# Side-chain replacements in an antibody Fv against a PqqD family protein

A helical glutamine, met by both antibody chains in the starting model, marks the site on the target, a PqqD family protein of the HPr-rel-A system from Nitrosomonadaceae. All structures and effects on binding described here are computed predictions, not laboratory measurements.

Target sequence: MSTHSFWQSNNFQTLLIEDWGDEYTVFQPDSGKTHYLNQMSMHILSFLNQHSASVFDISSHLGEQFEQNSDKEFQQNIQKILYHLDALGLIKKVK

Starting Fv: VH: QVQLVQSGAEVKKPGASVKVSCKGSGYTFIDHIMHWVRQAPGQRLEWIGEINPAIDQTRYNQKFKGRVTLTVDISASTAYMELSSLRSEDTAVYYCARLSKTTFVIDIWGQGTLVTVSS VL: DVVMTQSPLSLPVTPGEPASISCRSSQSVREFGLSDQLNWYLQKPGQSPQLLIYGASKRASGVPDRFSGSGSGTDFTLKISRVEAEDVGVYYCMQDLEFPLTFGQGTKVEIK

Computed backbone of the complex, before any changes:
């Protein structure tokens, strides 16, 4: 909880993104792979293009946007999404 | 109760530098990105740059790149903007402005610092 | 850079009457999956800007409900349902999706 990396998107401007409403396809030219992201994951990815942010920052922002408590369970869910996006090469750690 | 208090007005000659301070109070300084914006007489507001105190990361408007330096002193809860190689068109009111941690929108502005550049 | 264009640039009003200000962006300011990143500020005479509306339509804390924002994508509107004397000043739209952050020219609202 108290030890948090800051994250940012990785080469966001090169991504080809298709909006299907509540899901997105994201093509990475660098890897040649297409990923499917739900709305929350896509919002996190876009937010990290605008701001280098910690799980706290993301949790506060999403809690405000979705009128949801930024509690430990919510933060843990966001952390799982961050690890997934990192594994896809869509985000990277900063500092 | 959240407040940004800037240093006083400055008069400078072309070619000089100016350093404007912005002290934050009533909030946790390190948690909020600080923006800098200026307004020349009769002109629109113009974004200069931002600094994230938590990671000492800056982003600058390319118009000012090479002439502006943004810094923070976390222990003093103070942000600084230094603009070098001043020209007469740099005459403006300079604002610091805080980014909200929850909405990520600029929500609180300092009172402004008039910088006048004249020969 | 995203160009923000306001109209009108000058808006004389009679107290108690409605006012409407248009803001157009040169490209969409909609964040993927969420609301438009379009904000409205009021700069009263001799003061620094204050936030009125964020996310195109959300009122900032303490802002009276006579202020409302609407629009999406590239076309946005700020409305004041009944202008009061304290509402005079310059209104700016601002986009915070793309860097550099950019502001409109301003709309000066004044009592006629």
């Amino acid at each position: 909880m108290s030890t948090h990396s800051f994250w940012q998107s990785n080469n966001f401007q090169t991504l080809l993104i298709e909006d299907w409403g509540d899901e997105y396809t994201v093509f990475q030219p660098d890897s040649g792979k297409t990923h499917y992201l739900n709305q929350m994951s896509m919002h996190i990815l876009s937010f990290l293009n605008q701001h280098s942010a910690s799980v706290f920052d993301i949790s506060s922002h999403l809690g405000e946007q979705f009128e949801q408590n930024s509690d430990k369970e919510f933060q843990q869910n966001i952390q799982k999404i961050l690890y997934h996006l990192d594994a896809l090469g869509l985000i990277k750690k900063v500092k | 109760q959240v407040q940004l208090v800037q240093s006083g007005a400055e008069v400078k000659k072309p070619g000089a530098s100016v350093k404007v301070s912005c002290k934050g109070s009533g909030y946790t300084f390190i948690d909020h990105i600080m923006h800098w914006v200026r307004q020349a007489p009769g002109q629109r507001l113009e974004w200069i740059g931002e600094i994230n105190p938590a990671i000492d990361q800056t982003r600058y408007n390319q118009k000012f790149k090479g002439r502006v330096t943004l810094t923070v002193d976390i222990s003093a809860s103070t942000a600084y903007m230094e603009l070098s190689s001043l020209r007469s068109e740099d005459t403006a009111v300079y604002y610091c402005a805080r980014l909200s941690k929850t909405t990520f929108v600029i929500d609180i502005w300092g009172q402004g610092t008039l910088v006048t550049v004249s020969s | 850079d995203v160009v923000m264009t306001q109209s009108p640039l000058s808006l004389p009003v009679t107290p108690g009457e409605p006012a409407s200000i248009s803001c157009r962006s040169s490209q969409s300011v909609r964040e993927f999956g969420l609301s438009d990143q379009l904000n409205w500020y009021l700069q009263k005479p001799g003061q620094s800007p204050q936030l009125l509306i964020y996310g195109a339509s959300k009122r900032a804390s303490g802002v009276p409900d006579r202020f409302s924002g609407s629009g999406s994508g590239t076309d946005f509107t700020l409305k004041i349902s009944r202008v009061e004397a304290e509402d005079v000043g310059v209104y700016y739209c601002m986009q915070d999706l793309e860097f550099p952050l950019t502001f409109g020219q301003g709309t000066k609202v004044e009592i006629k």

Binder residues are labelled heavy or light and numbered sequentially along each chain; unlabelled residues belong to the target. Each step modifies the incumbent, the best design so far.

## Step 1: light G33->Y

According to the model, light G33->Y decreases binding. The CDR-L1 glycine only grazes target Y24, and the variant cannot be placed reliably. A large ring may not fit here. Glycine stays.

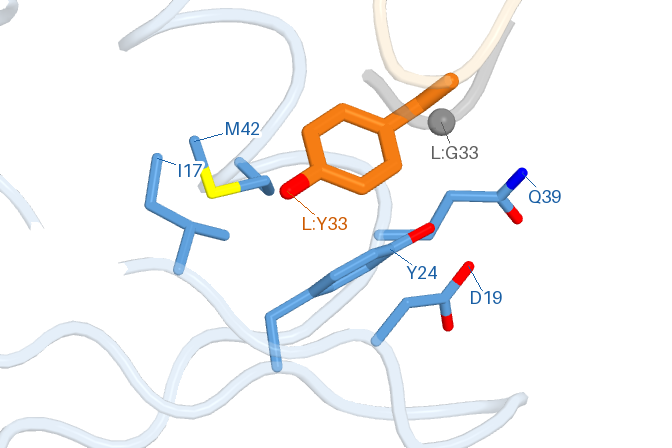
Light G33->Y, with the old residue gray, the new one orange and target residues, including D19 and Y24, blue. Throughout, dashed lines are the polar contacts of just the one model drawn; the description keeps to bonds found in a majority of the models.

## Step 2: heavy R59->S

The predicted effect of heavy R59->S on binding is negative. The CDR-H2 arginine hydrogen-bonds to the backbone of target Q50, which serine seems too short to reach. Q50 gains bonds to the backbones of light D96 and light L97 but loses its bond to light Q37. Arginine is retained.

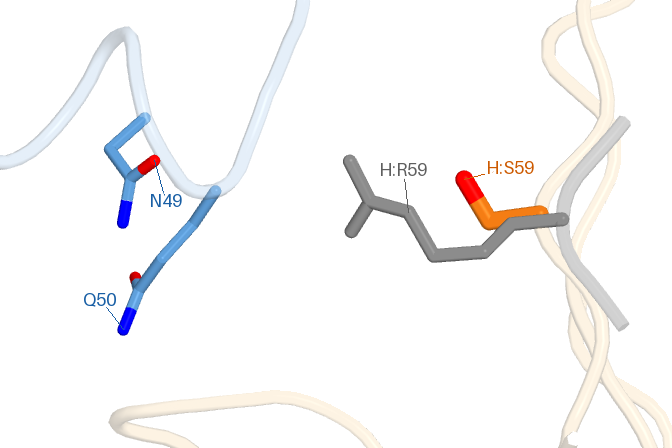
Heavy R59->S beside target N49 and Q50.

## Step 3: heavy R59->Y

An aromatic replacement, heavy R59->Y, greatly weakens modelled binding. No dependable pose emerges to explain why, although a rigid ring is unlikely to reproduce arginine's bond to the Q50 backbone. The incumbent stands.

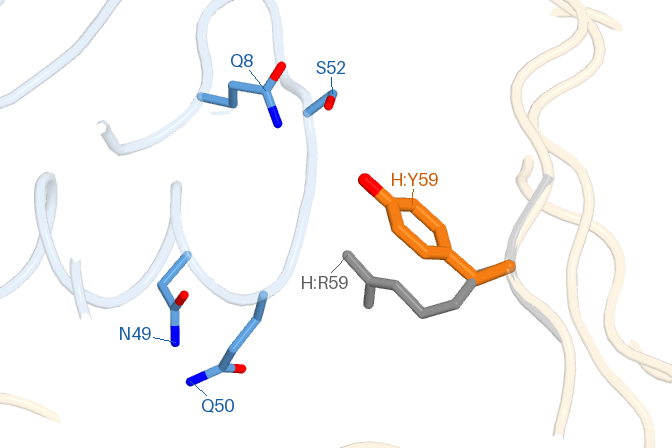
Heavy R59->Y superimposed on the incumbent's pose, near target N49, Q50 and S52.

## Step 4: heavy F104->N and light F32->I

Together, heavy F104->N and light F32->I render the Fv far less sticky in the prediction. In the incumbent, heavy F104 of CDR-H3 rests against target F47, H51, D57 and H61, while light F32 of CDR-L1 covers F12, I17, M42 and S46. Removing both rings plausibly costs much nonpolar packing, but the variant's placement is uncertain and the effects cannot be separated. Neither replacement is kept.

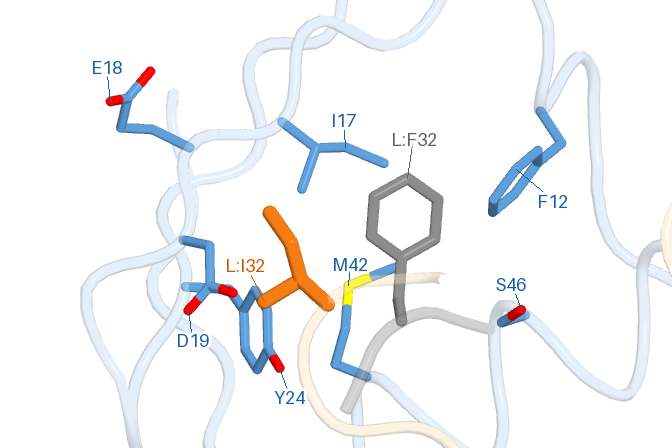
Light F32->I laid onto the incumbent's pose, near target F12, I17 and M42.

## Step 5: light L34->F

Light L34->F makes predicted binding stronger. Leucine at this CDR-L1 position contacts target H43, Q65 and F66, whereas phenylalanine lies against Q39 and H43. Its flat face may fit that turn of helix better. The variant becomes the incumbent.

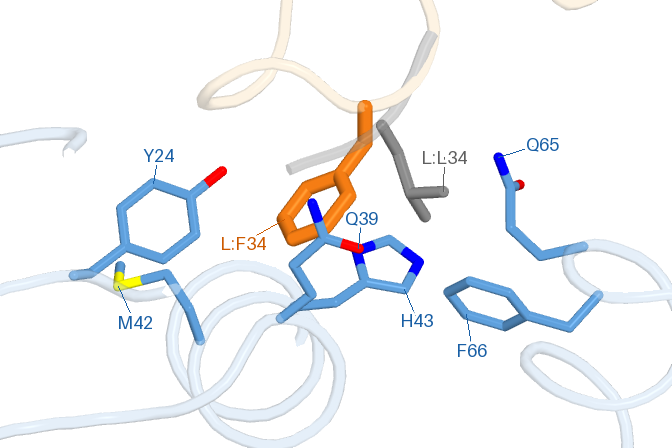
Light L34->F among target Q39, H43, Q65 and F66.

## Step 6: heavy N52->Q and light Q37->K

The variant carrying heavy N52->Q and light Q37->K behaves in the model as an improved binder. In CDR-H2, asparagine only brushes target F6 and S52, while the longer glutamine hydrogen-bonds to the S52 backbone. In CDR-L1, lysine gives up glutamine's bond to Q50, and light E31 loses a bond to H43. The new backbone bond may outweigh these losses, but neither replacement is tested alone. Both are carried forward.

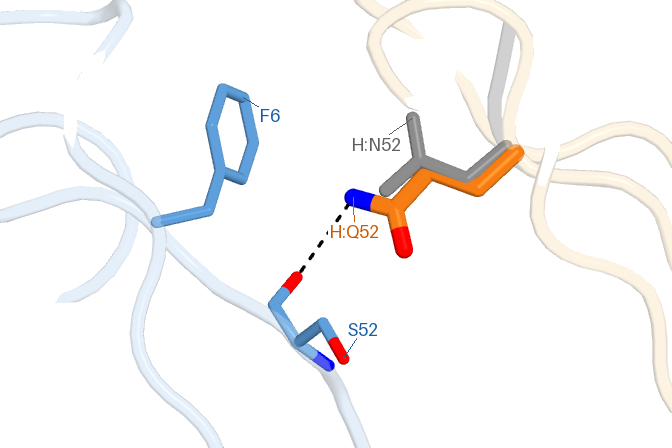
Heavy N52->Q beside target F6 and S52.

## Step 7: light F34->N

According to the model, light F34->N decreases binding. In the current incumbent the ring sits against target Y24, M42 and H43. Asparagine retains only H43, and its added hydrogen bond there apparently cannot repay the lost hydrophobic contact. Phenylalanine stays.

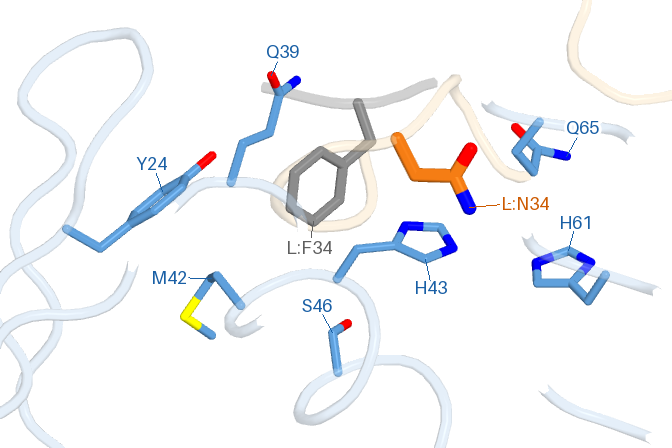
Light F34->N near target Y24, M42 and H43.

## Step 8: heavy F104->E and light F32->H

The computed effect of heavy F104->E with light F32->H is strongly negative. Glutamate still touches target F47 and hydrogen-bonds to H51, but leaves D57 and H61. Histidine keeps F12 and I17 while losing Y24, M42 and S46. Heavy I33 and heavy E50 pick up H51, and the heavy K101 backbone loses its bond to S60. Polar groups probably suit both patches poorly, and D57 may repel glutamate. The pair is discarded.

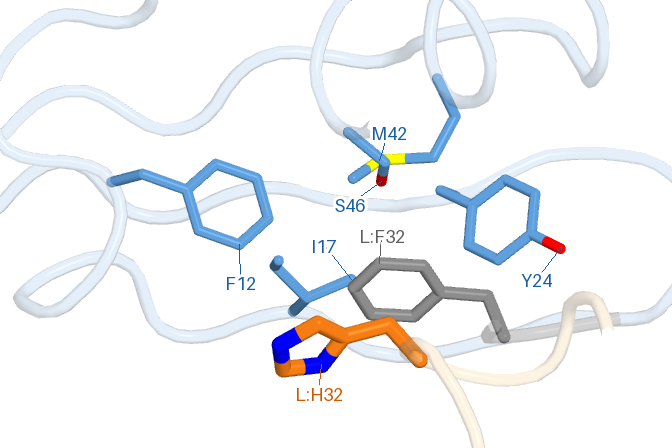
Light F32->H among target F12, I17, Y24, M42 and S46.

## Step 9: light F32->H and light K58->S

A paired replacement, light F32->H with light K58->S, weakens predicted binding. Histidine holds only I17 and M42 of the phenylalanine's patch, and serine in CDR-L2 drops lysine's marginal contact with Q65. Light F34 shifts from Y24 and M42 to F66, and light Y54 loses its bond to E64. The milder decline than in step 8 suggests that heavy F104->E contributes there. The incumbent is unchanged.

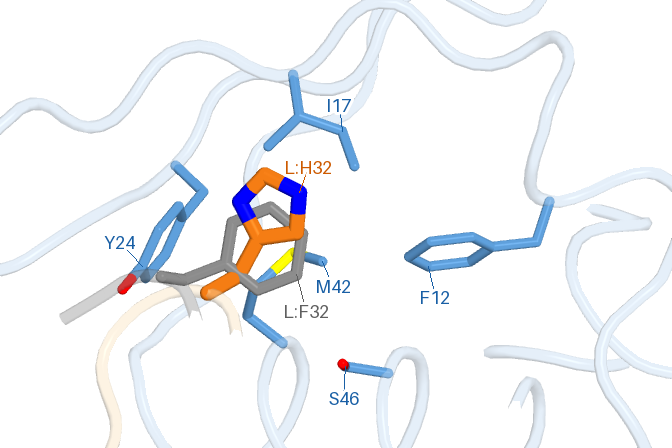
Light F32->H near target F12, I17 and M42.

## Step 10: light E31->L

Light E31->L makes modelled binding weaker. The CDR-L1 glutamate lies against target S46 and hydrogen-bonds to it; leucine cannot form that bond and merely skims S46 and Q50. Light F34 also loses Y24. New bonds from heavy R59 to the N49 backbone and from the light D96 backbone to Q50 appear not to compensate, and glutamate remains.

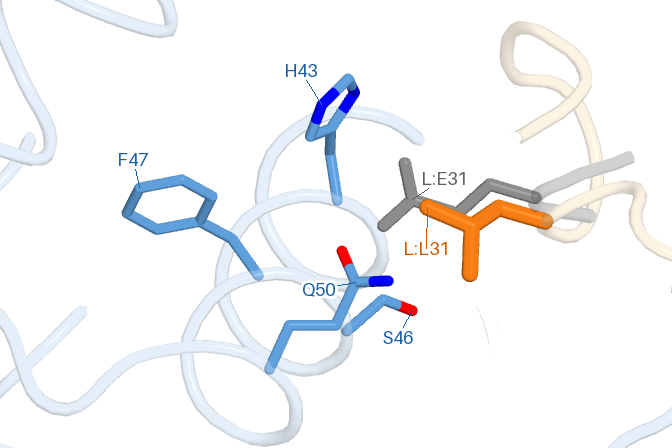
Light E31->L beside target S46 and Q50.

## Step 11: heavy I55->S

In the prediction, heavy I55->S renders the Fv much less sticky. The CDR-H2 isoleucine presses on target F6, whereas serine has only a glancing contact with K95. Heavy Q52 moves against F6, and heavy K101 loses its backbone bond to S60. The F6 ring probably needs a substantial nonpolar partner. Isoleucine is kept.

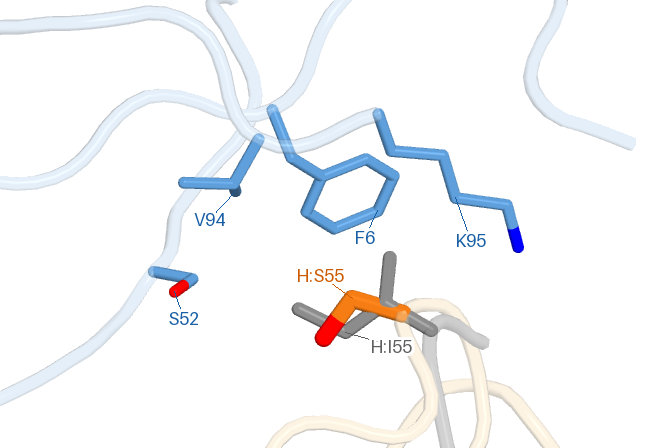
Heavy I55->S near target F6 and K95.

## Step 12: light F34->H

Variant light F34->H behaves as a poorer binder in the model. Histidine leaves target Y24, M42 and H43 for F66, suggesting that a smaller, polar ring cannot stand in for phenylalanine. Light K58 gains a salt bridge with E64, but the heavy K101 bond to S60 and the packing of light E31 against S46 disappear. The incumbent stands.

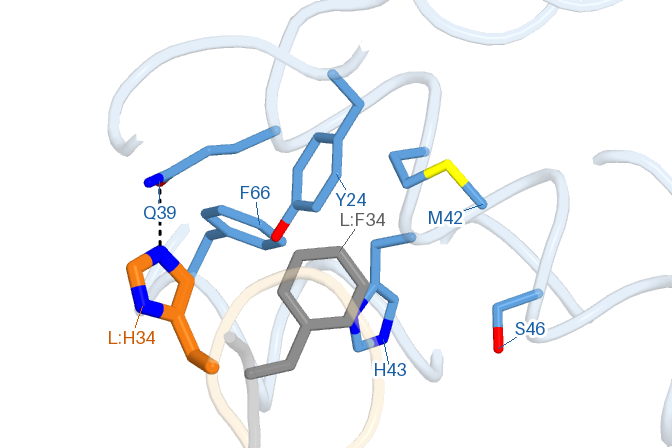
Light F34->H among target Y24, M42, H43 and F66.

## Step 13: light F34->Q

The model indicates that light F34->Q decreases binding. Glutamine hydrogen-bonds to target Q39 and touches F66 but, like asparagine and histidine, abandons Y24 and M42, the likely cost. Heavy R59 gains a bond to the N49 backbone, while light E31 no longer lies against S46. The replacement is dropped.

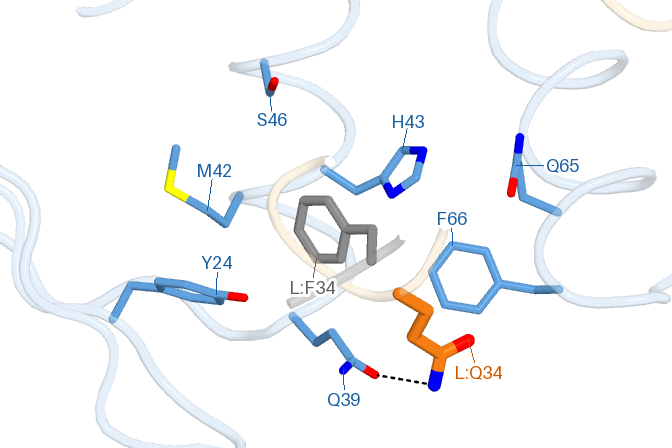
Light F34->Q near target Y24, Q39, M42 and F66.

## Step 14: light F32->I

The predicted effect of light F32->I alone is negative. Isoleucine keeps target Y24 and M42 but misses F12, I17 and S46, and light F34 loses Y24 and M42. Hydrophobicity thus seems insufficient without the reach of a ring, which may also position light F34. Phenylalanine remains.

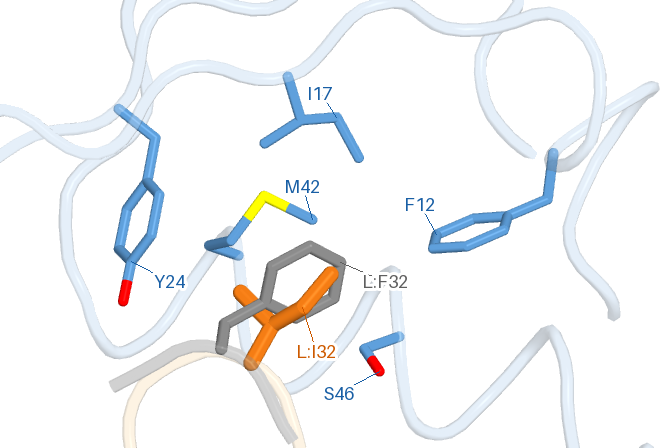
Light F32->I among target F12, I17, Y24 and M42.

## Step 15: light G33->S

A small polar replacement, light G33->S, strengthens computed binding. Glycine scarcely meets target D19 and Y24; serine hydrogen-bonds to both through its hydroxyl and to D19 through its backbone. The light D96 backbone gains a bond to Q50, while heavy F104 loses D57. Serine probably fits a space too tight for tyrosine, and it is adopted.

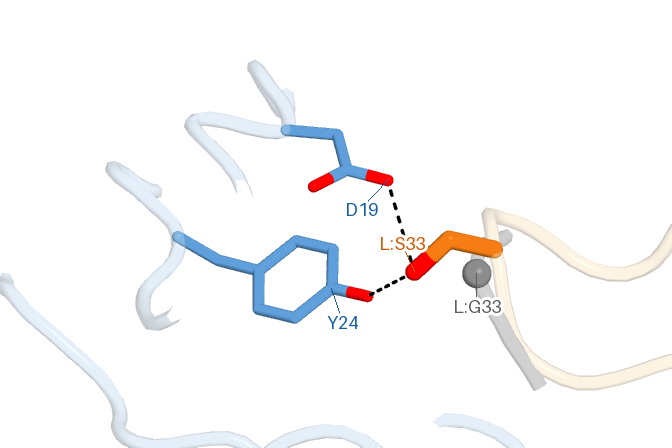
Light G33->S beside target D19 and Y24.

## Heavy N52->Q with light G33->S, L34->F and Q37->K

The best design of the series combines these replacements. Its interface is modelled with confidence, and its predicted binding is far better than that of the start.

Final Fv: VH: QVQLVQSGAEVKKPGASVKVSCKGSGYTFIDHIMHWVRQAPGQRLEWIGEIQPAIDQTRYNQKFKGRVTLTVDISASTAYMELSSLRSEDTAVYYCARLSKTTFVIDIWGQGTLVTVSS VL: DVVMTQSPLSLPVTPGEPASISCRSSQSVREFSFSDKLNWYLQKPGQSPQLLIYGASKRASGVPDRFSGSGSGTDFTLKISRVEAEDVGVYYCMQDLEFPLTFGQGTKVEIK

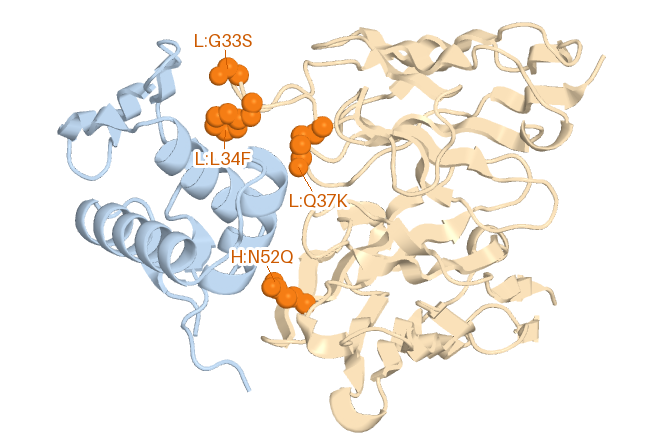
The final complex, with the target pale blue, the binder pale orange and side chains that differ from the start as orange spheres.

The predictions favor hydrophobic anchors on both chains. Phenylalanines at light 32 and light 34 cover the surface formed by target F12, I17, Y24, M42 and H43, and isoleucine at heavy 55 meets F6. Phenylalanine at heavy 104 appears to suit F47, H51 and H61, although it is varied only alongside another replacement.

Around these anchors, the predictions favor hydrogen-bonding side chains of suitable length: serine at light 33 for D19 and Y24, glutamate at light 31 for S46, and arginine at heavy 59 for the Q50 backbone. Heavy Q52 and light K37 are supported only as a pair. The models disfavor smaller or polar residues at the anchors, even ones that add a hydrogen bond, along with tyrosine at light 33, leucine at light 31, and serine or tyrosine at heavy 59.